Student: The target is acyl carrier protein from Acetobacter: MNSELISKKLIRVFCEAFPSLTKESAPDATIDNTPGWDSLATLTLFTLIEERMGIKIGYDSLTTVKSFSDIKKEIEKEVK

The starting binder is: SNPNESPFLRKLSPRFKQLIKNLGLIMFEKVKKIWKKEGKNPDDATAEDAFKYFKKKAKEYSKKHPDRKIIRELKSALDKMSLDDFIFLLNQ

Folding the sequences together gives this model.
């Protein structure tokens, strides 16, 4: 799975998780600019990524991820 | 195995216990930040304060997202968990 396909699928996940986001704004989303993004929302994102993309991100990342870009990097680490 | 781990905690998967620990640490830091903004000494915040806050947030989130299985499981576990169980997980 290449980076562009990861981004497209992740955009859909972010728009599902955060109603304020659009396909255009989701790649720039951060904890600081996205209403409702707290640690429980990050857990929800990890769950949706597993359900929609088949990728399991480790829960140790809950303490460190702060943006769409951070989550994309975690996904890229897990892709074979 | 850990001899001080309660029978309740032994029934939870290792991955789920890691989830509670990592979220618990985040909740603890959040409580300290709230206290600092309220003019309280953040160093006086305890694991009990973090546990109360965590249960409050899980309850709030479960109401907003009733369709999320992981959130329901988290809320259920926190409601059944003792403070001692929570402290045990934070120290792992």
């Amino acid at each position: 799975m290449n980076s562009e396909l990861i981004s497209k699928k992740l955009i859909r996940v972010f728009c599902e998780a955060f109603p304020s986001l659009t396909k255009e704004s989701a790649p720039d989303a951060t904890i600081d600019n996205t209403p409702g993004w707290d640690s429980l929302a990050t857990l929800t994102l990890f769950t949706l990524i597993e359900e929609r993309m088949g990728i399991k991100i480790g829960y140790d990342s809950l303490t460190t991820v702060k943006s769409f870009s951070d989550i994309k990097k975690e996904i890229e680490k897990e892709v074979k | 195995s850990n001899p001080n781990e309660s029978p309740f905690l032994r029934k939870l998967s290792p991955r789920f216990k890691q989830l509670i620990k990592n979220l618990g640490l985040i909740m603890f830091e959040k409580v300290k930040k709230i206290w600092k903004k309220e003019g309280k000494n953040p160093d006086d915040a305890t694991a009990e304060d973090a546990f109360k806050y965590f249960k409050k947030k899980a309850k709030e989130y479960s109401k907003k997202h009733p369709d999320r299985k992981i959130i329901r499981e988290l809320k259920s576990a926190l409601d059944k968990m003792s403070l001692d169980d929570f402290i045990f997980l934070l120290n792992q």

All structures and outcomes here are computed predictions, not measurements.

Does predicted binding rise after the binder change N22S?

Tutor: Yes, it rises. N22, in the binder's second helix, rests against target T63. Serine instead hydrogen-bonds to the backbone of target Y59 and touches L62, while binder Q18 gains contact with target D60 and binder R15 loses its hydrogen bond to Y59. The shorter polar side chain may let the helix sit more snugly. N22S joins the baseline.

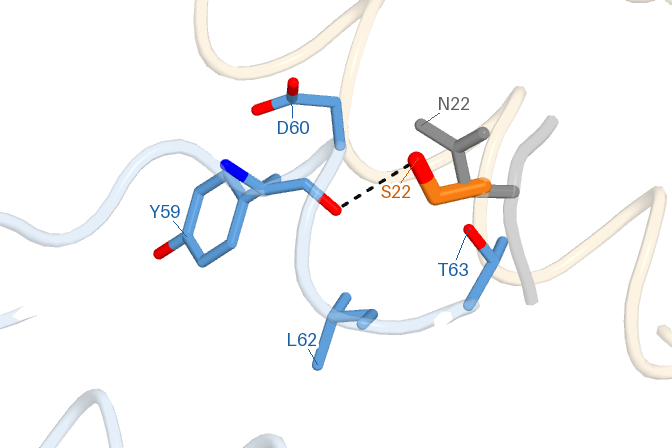
N22S near target Y59, D60, L62 and T63, with the old side chain gray, the new one orange and target residues blue. Here and below, any dashes link polar atoms that lie close in one sampled model; the discussion ignores those that don't recur across predictions.

Student: Is the interaction likely to be reinforced by Q18N?

Tutor: No, it is likely undermined. Q18, on the same helix, lies against target Y59 and D60. Asparagine keeps the amide but is a carbon shorter and only grazes them, suggesting that reach matters. Q18 stays.

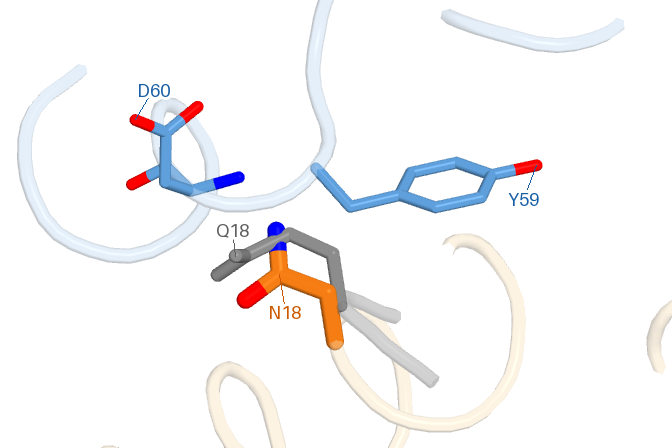
Q18N beside target Y59 and D60.

Student: Is modelled binding impaired by L19A?

Tutor: Not at all; it's enhanced. Leucine in this second-helix position contacts target L43 and Y59, and alanine keeps only Y59. However, binder R15 regains its hydrogen bond to Y59, and binder M27 meets target L40. Less bulk may let neighbouring side chains settle. L19A is carried forward.

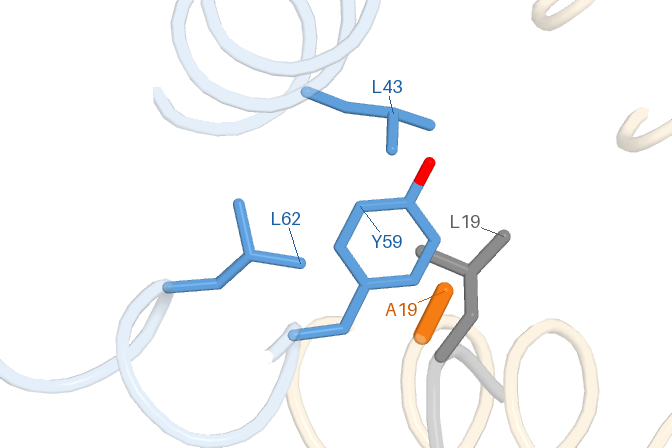
L19A with target L43, Y59 and L62.

Student: Does computed binding rise after Y61F?

Tutor: No, it falls sharply. Y61, in the third helix, sits against target L40 and A41. Phenylalanine keeps both and adds target D38 and T44, so the contacts don't explain the drop. The missing hydroxyl may matter: Y61 hydrogen-bonds to the backbone of A41 in the starting design, though not in the baseline.

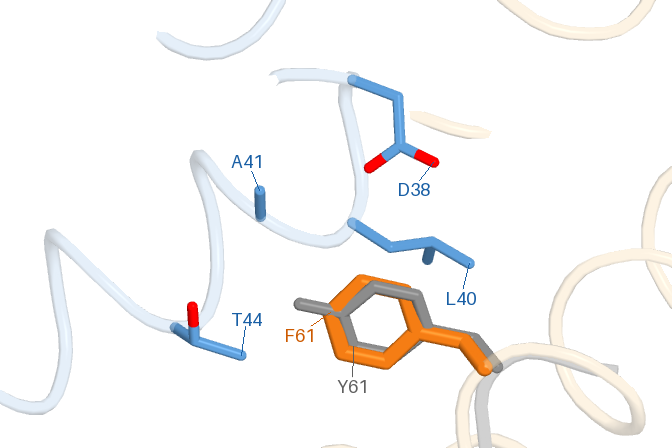
Y61F among target D38, L40, A41 and T44.

Student: Is I70G likely to reinforce the interaction?

Tutor: No, it likely undermines it severely. I70, in the fourth helix, covers target L43 and T47; with glycine, the binder has no reliable placement. Glycine removes the nonpolar side chain and can loosen a helix, and either could contribute.

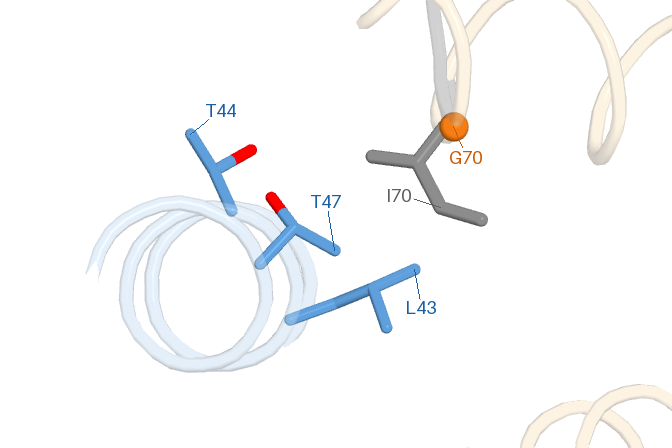
I70G laid onto the earlier design's pose, near target L43, T44 and T47.

Student: Is predicted binding impaired by S22T together with Y61A?

Tutor: Yes, badly, and no trustworthy bound arrangement emerges. Threonine adds a methyl where serine meets target Y59 and L62, while alanine removes the ring lying on target L40 and A41. Their effects can't be separated here.

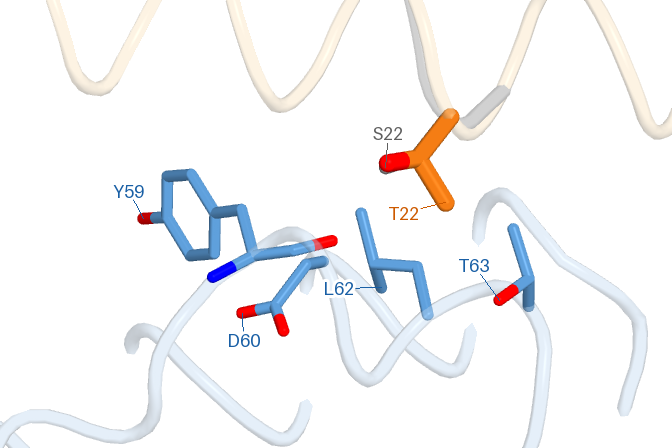
S22T laid onto the earlier design's pose, near target Y59, D60, L62 and T63.

Student: Does modelled binding rise after Q18M?

Tutor: No, it stays about flat. Methionine touches target Y59 and D60 just as glutamine does. Given the poorer result with asparagine, length seems to count for more than the amide. The baseline keeps Q18.

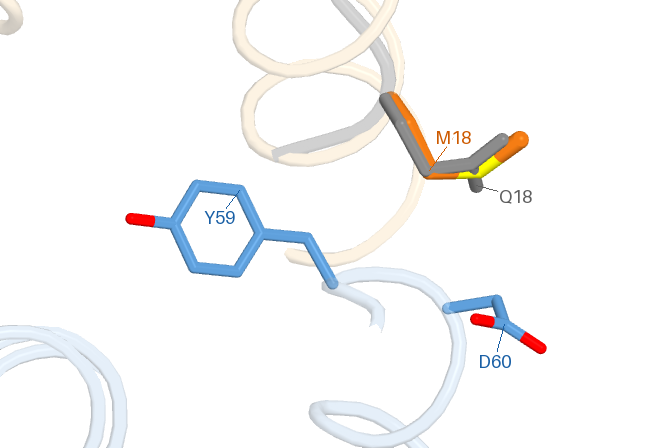
Q18M beside target Y59 and D60.

Student: Is the interaction likely to be reinforced by F54L with A58V?

Tutor: Yes, likely reinforced. In the third helix, F54 and A58 both just brush target L40. Valine now rests firmly against it, while L54 has no lasting target contact and binder M27 loses its hold on L40. Closer nonpolar packing at 58 is a plausible reason, but neither change appears alone. Both enter the baseline.

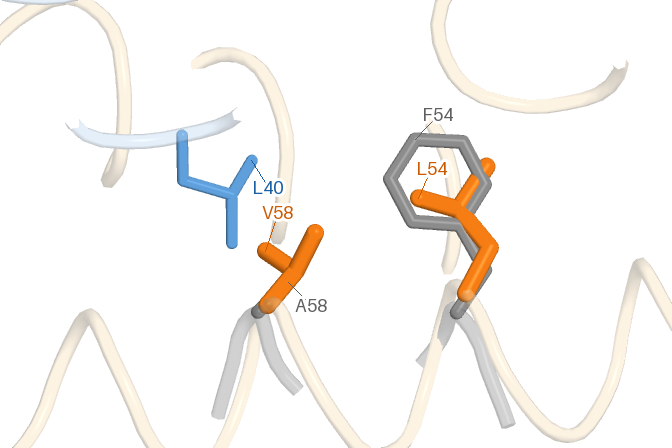
A58V and F54L around target L40.

Student: Is computed binding impaired by A19Q?

Tutor: Yes, heavily. Alanine nestles against target Y59, whereas the glutamine design can't be placed with confidence. A longer, polar side chain probably fits poorly beside that aromatic ring.

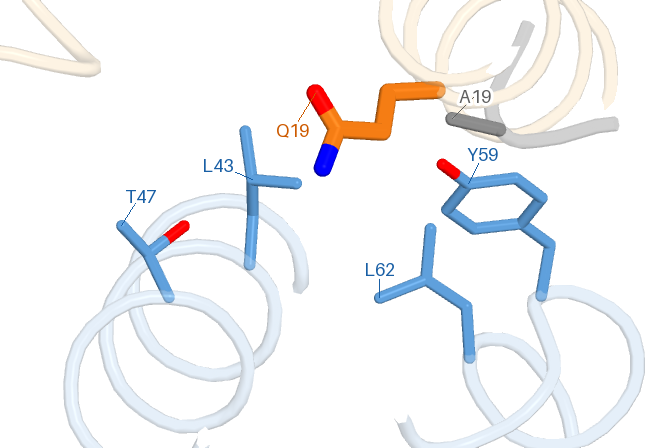
A19Q with target L43, T47, Y59 and L62.

Student: Does predicted binding rise after A19S?

Tutor: No, it falls steeply, and the binder's position is again uncertain. Serine is barely larger than alanine, so bulk is an unlikely cause. Its hydroxyl may be costly to bury against target Y59, and serine also supports a helix less well.

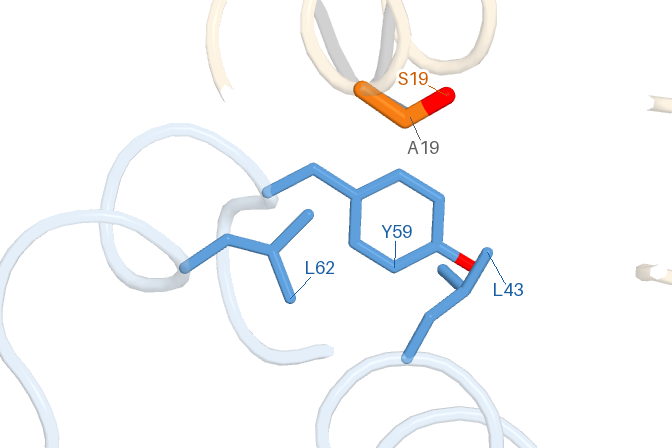
A19S with target L43, Y59 and L62.

Student: Is I26T likely to strengthen the interaction?

Tutor: No, it likely weakens it greatly. I26, in the second helix, spans target S39, L62 and T63. Threonine is similarly branched but smaller and more polar; it loses L62 and only skims the others. This patch appears to need isoleucine's nonpolar reach.

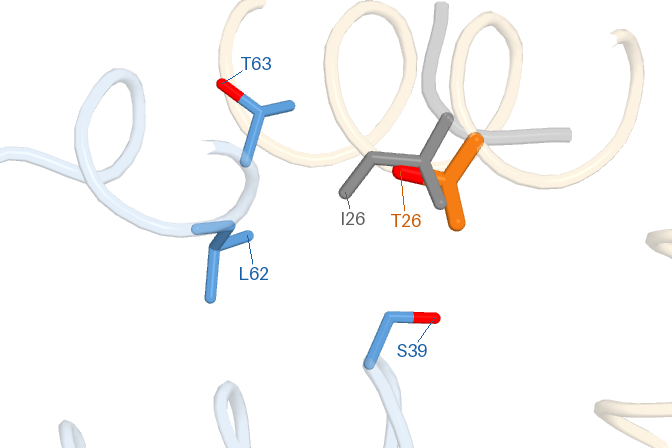
I26T facing target S39, L62 and T63.

Student: Is modelled binding impaired by L74A?

Tutor: Yes, severely. L74, in the fourth helix, makes only glancing contact with target L40 and L43. Alanine makes no steady contact, and binder Y61 loses target A41. Those small losses hardly explain the result; perhaps leucine braces the binder's helices.

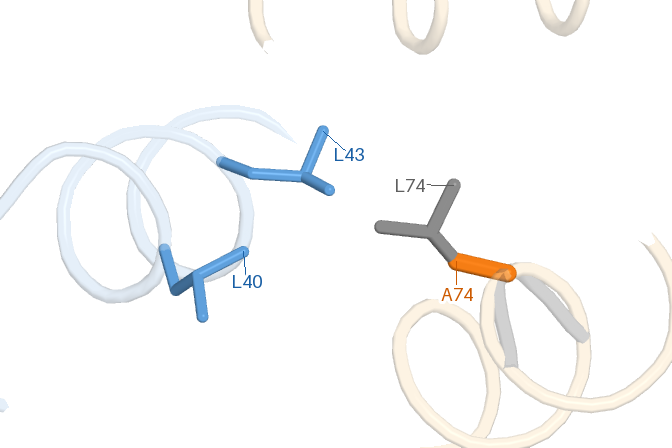
L74A near target L40 and L43.

Student: Does computed binding rise after V58K with I71S?

Tutor: No, it falls a long way. Lysine only brushes target L40, where valine sits firmly. In the fourth helix, I71 lightly touches target L40, L43 and T44, whereas serine hydrogen-bonds to target T47. The binder shifts, its R68 reaching target A17 and P19, while its Q18 contacts and S22 hydrogen bond disappear. Added polarity near L40 may be responsible, but neither change is isolated.

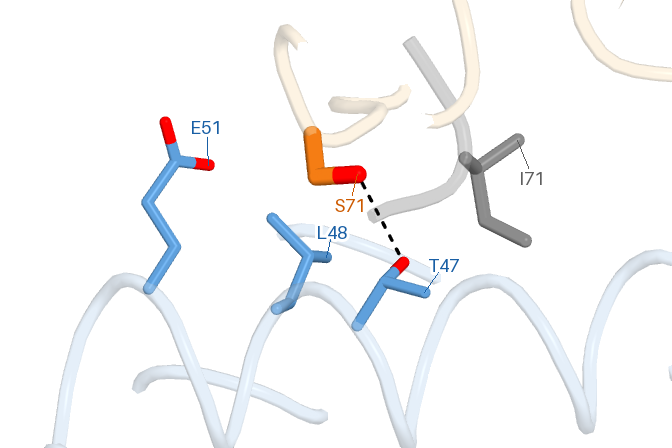
I71S with the old binder laid onto the new pose, near target T47, L48 and E51.

Student: Are R15Q and S22M together likely to reinforce the interaction?

Tutor: No, it is likely much weakened. R15, in the second helix, forms a salt bridge with target E50, lies against K56 and Y59, and hydrogen-bonds to Y59 and the I57 backbone. Neutral glutamine retains only the packing against Y59. Methionine at 22 touches target D60, L62 and T63 but loses serine's hydrogen bond, and binder Q18 leaves D60. Lost polar contacts at either position could account for this.

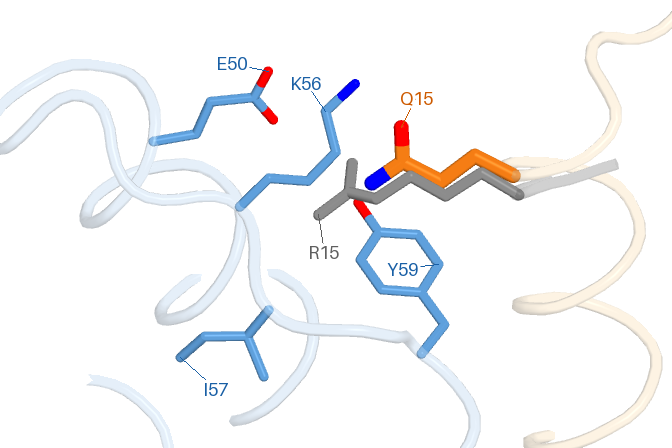
R15Q with target E50, K56, I57 and Y59.

Student: Is predicted binding impaired by Y61K?

Tutor: Yes, greatly. The binder docks differently: in place of tyrosine's contacts with target L40 and A41, lysine forms a salt bridge with target E50 and a hydrogen bond to Y59. A flexible, charged chain seems a poor substitute on the nonpolar patch, despite the partners it finds elsewhere.

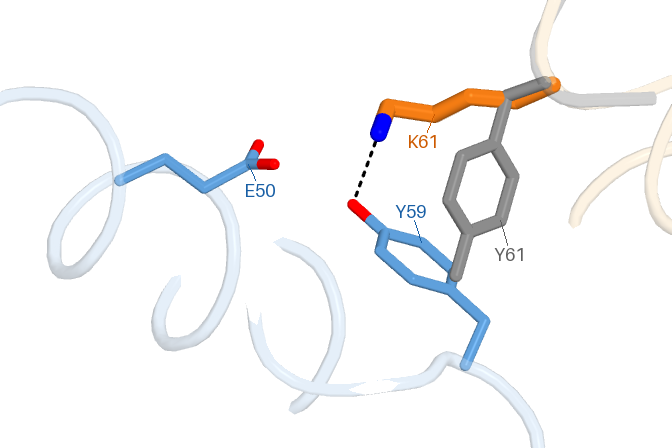
Y61K with the old binder laid onto the new pose, near target E50 and Y59.

Student: Does modelled binding rise after Y61S?

Tutor: No, it drops sharply. The binder again sits differently, with serine against target Y59 instead of L40 and A41. Serine offers a hydroxyl and phenylalanine a ring, yet both fare poorly, suggesting this position needs the two together.

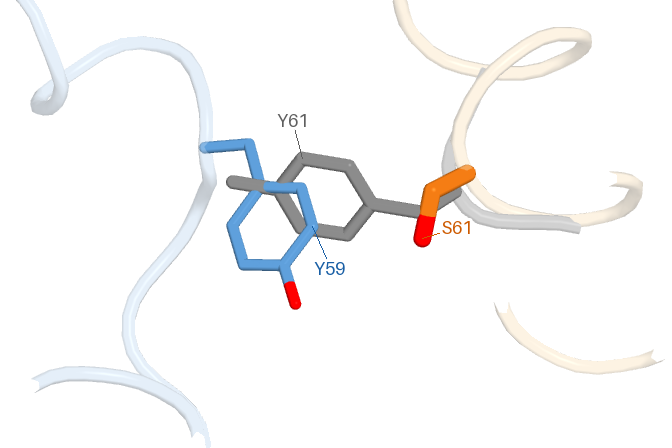
Y61S with the old binder laid onto the new pose, near target Y59.

Student: Is the interaction likely to be reinforced by A19W?

Tutor: No, it is likely badly undermined. Tryptophan keeps target Y59 and adds L43 and T47, but binder Q18, S22 and I70 lose their contacts with target D60, L62 and L43, respectively. The large ring probably crowds its neighbours off the surface. A19 stays.

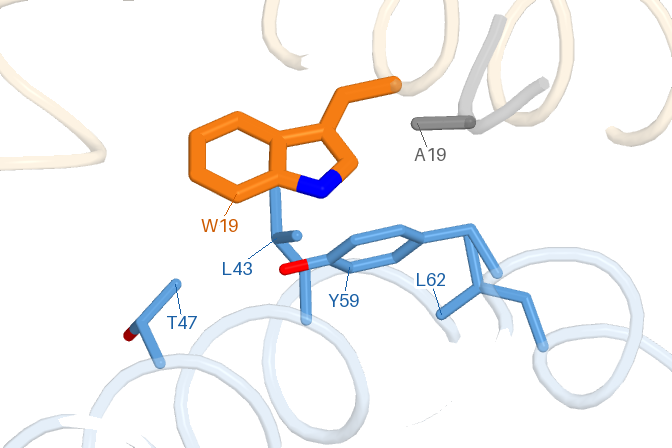
A19W among target L43, T47, Y59 and L62.

Student: Which design is best overall?

Tutor: The one carrying L19A, N22S, F54L and A58V. It is predicted to bind far better than the starting design, with a confidently modelled interface: SNPNESPFLRKLSPRFKQAIKSLGLIMFEKVKKIWKKEGKNPDDATAEDAFKYLKKKVKEYSKKHPDRKIIRELKSALDKMSLDDFIFLLNQ

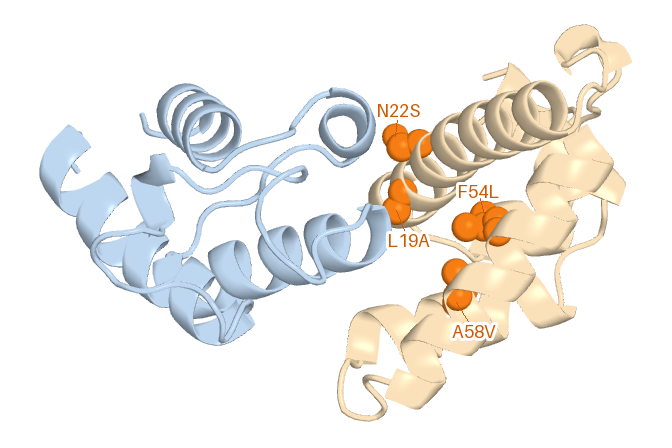
The whole final complex, with the target pale blue, the binder pale orange and side chains that differ from the start as orange spheres.

Student: What does this target want from a binder?

Tutor: The predictions favor nonpolar packing flanked by specific polar contacts. Binder L23 and I26 cover target S39 and L62, binder V58 and Y61 meet target L40, and binder I70 covers target L43 and T47. Tyrosine is preferred at 61, and leucine over alanine at 74.

Around target Y59, they favor a small nonpolar alanine at binder position 19 and a side chain as long as glutamine or methionine at 18. Serine at 22 bonds to the target's backbone, and arginine at 15 pairs with target E50, though its contribution is never isolated.

They disfavor polar or very bulky residues at 19, trimming I26, I70 or L74, and probably polar residues near target L40. Extra contacts at one position bring no predicted benefit when they push the rest of the interface out of place.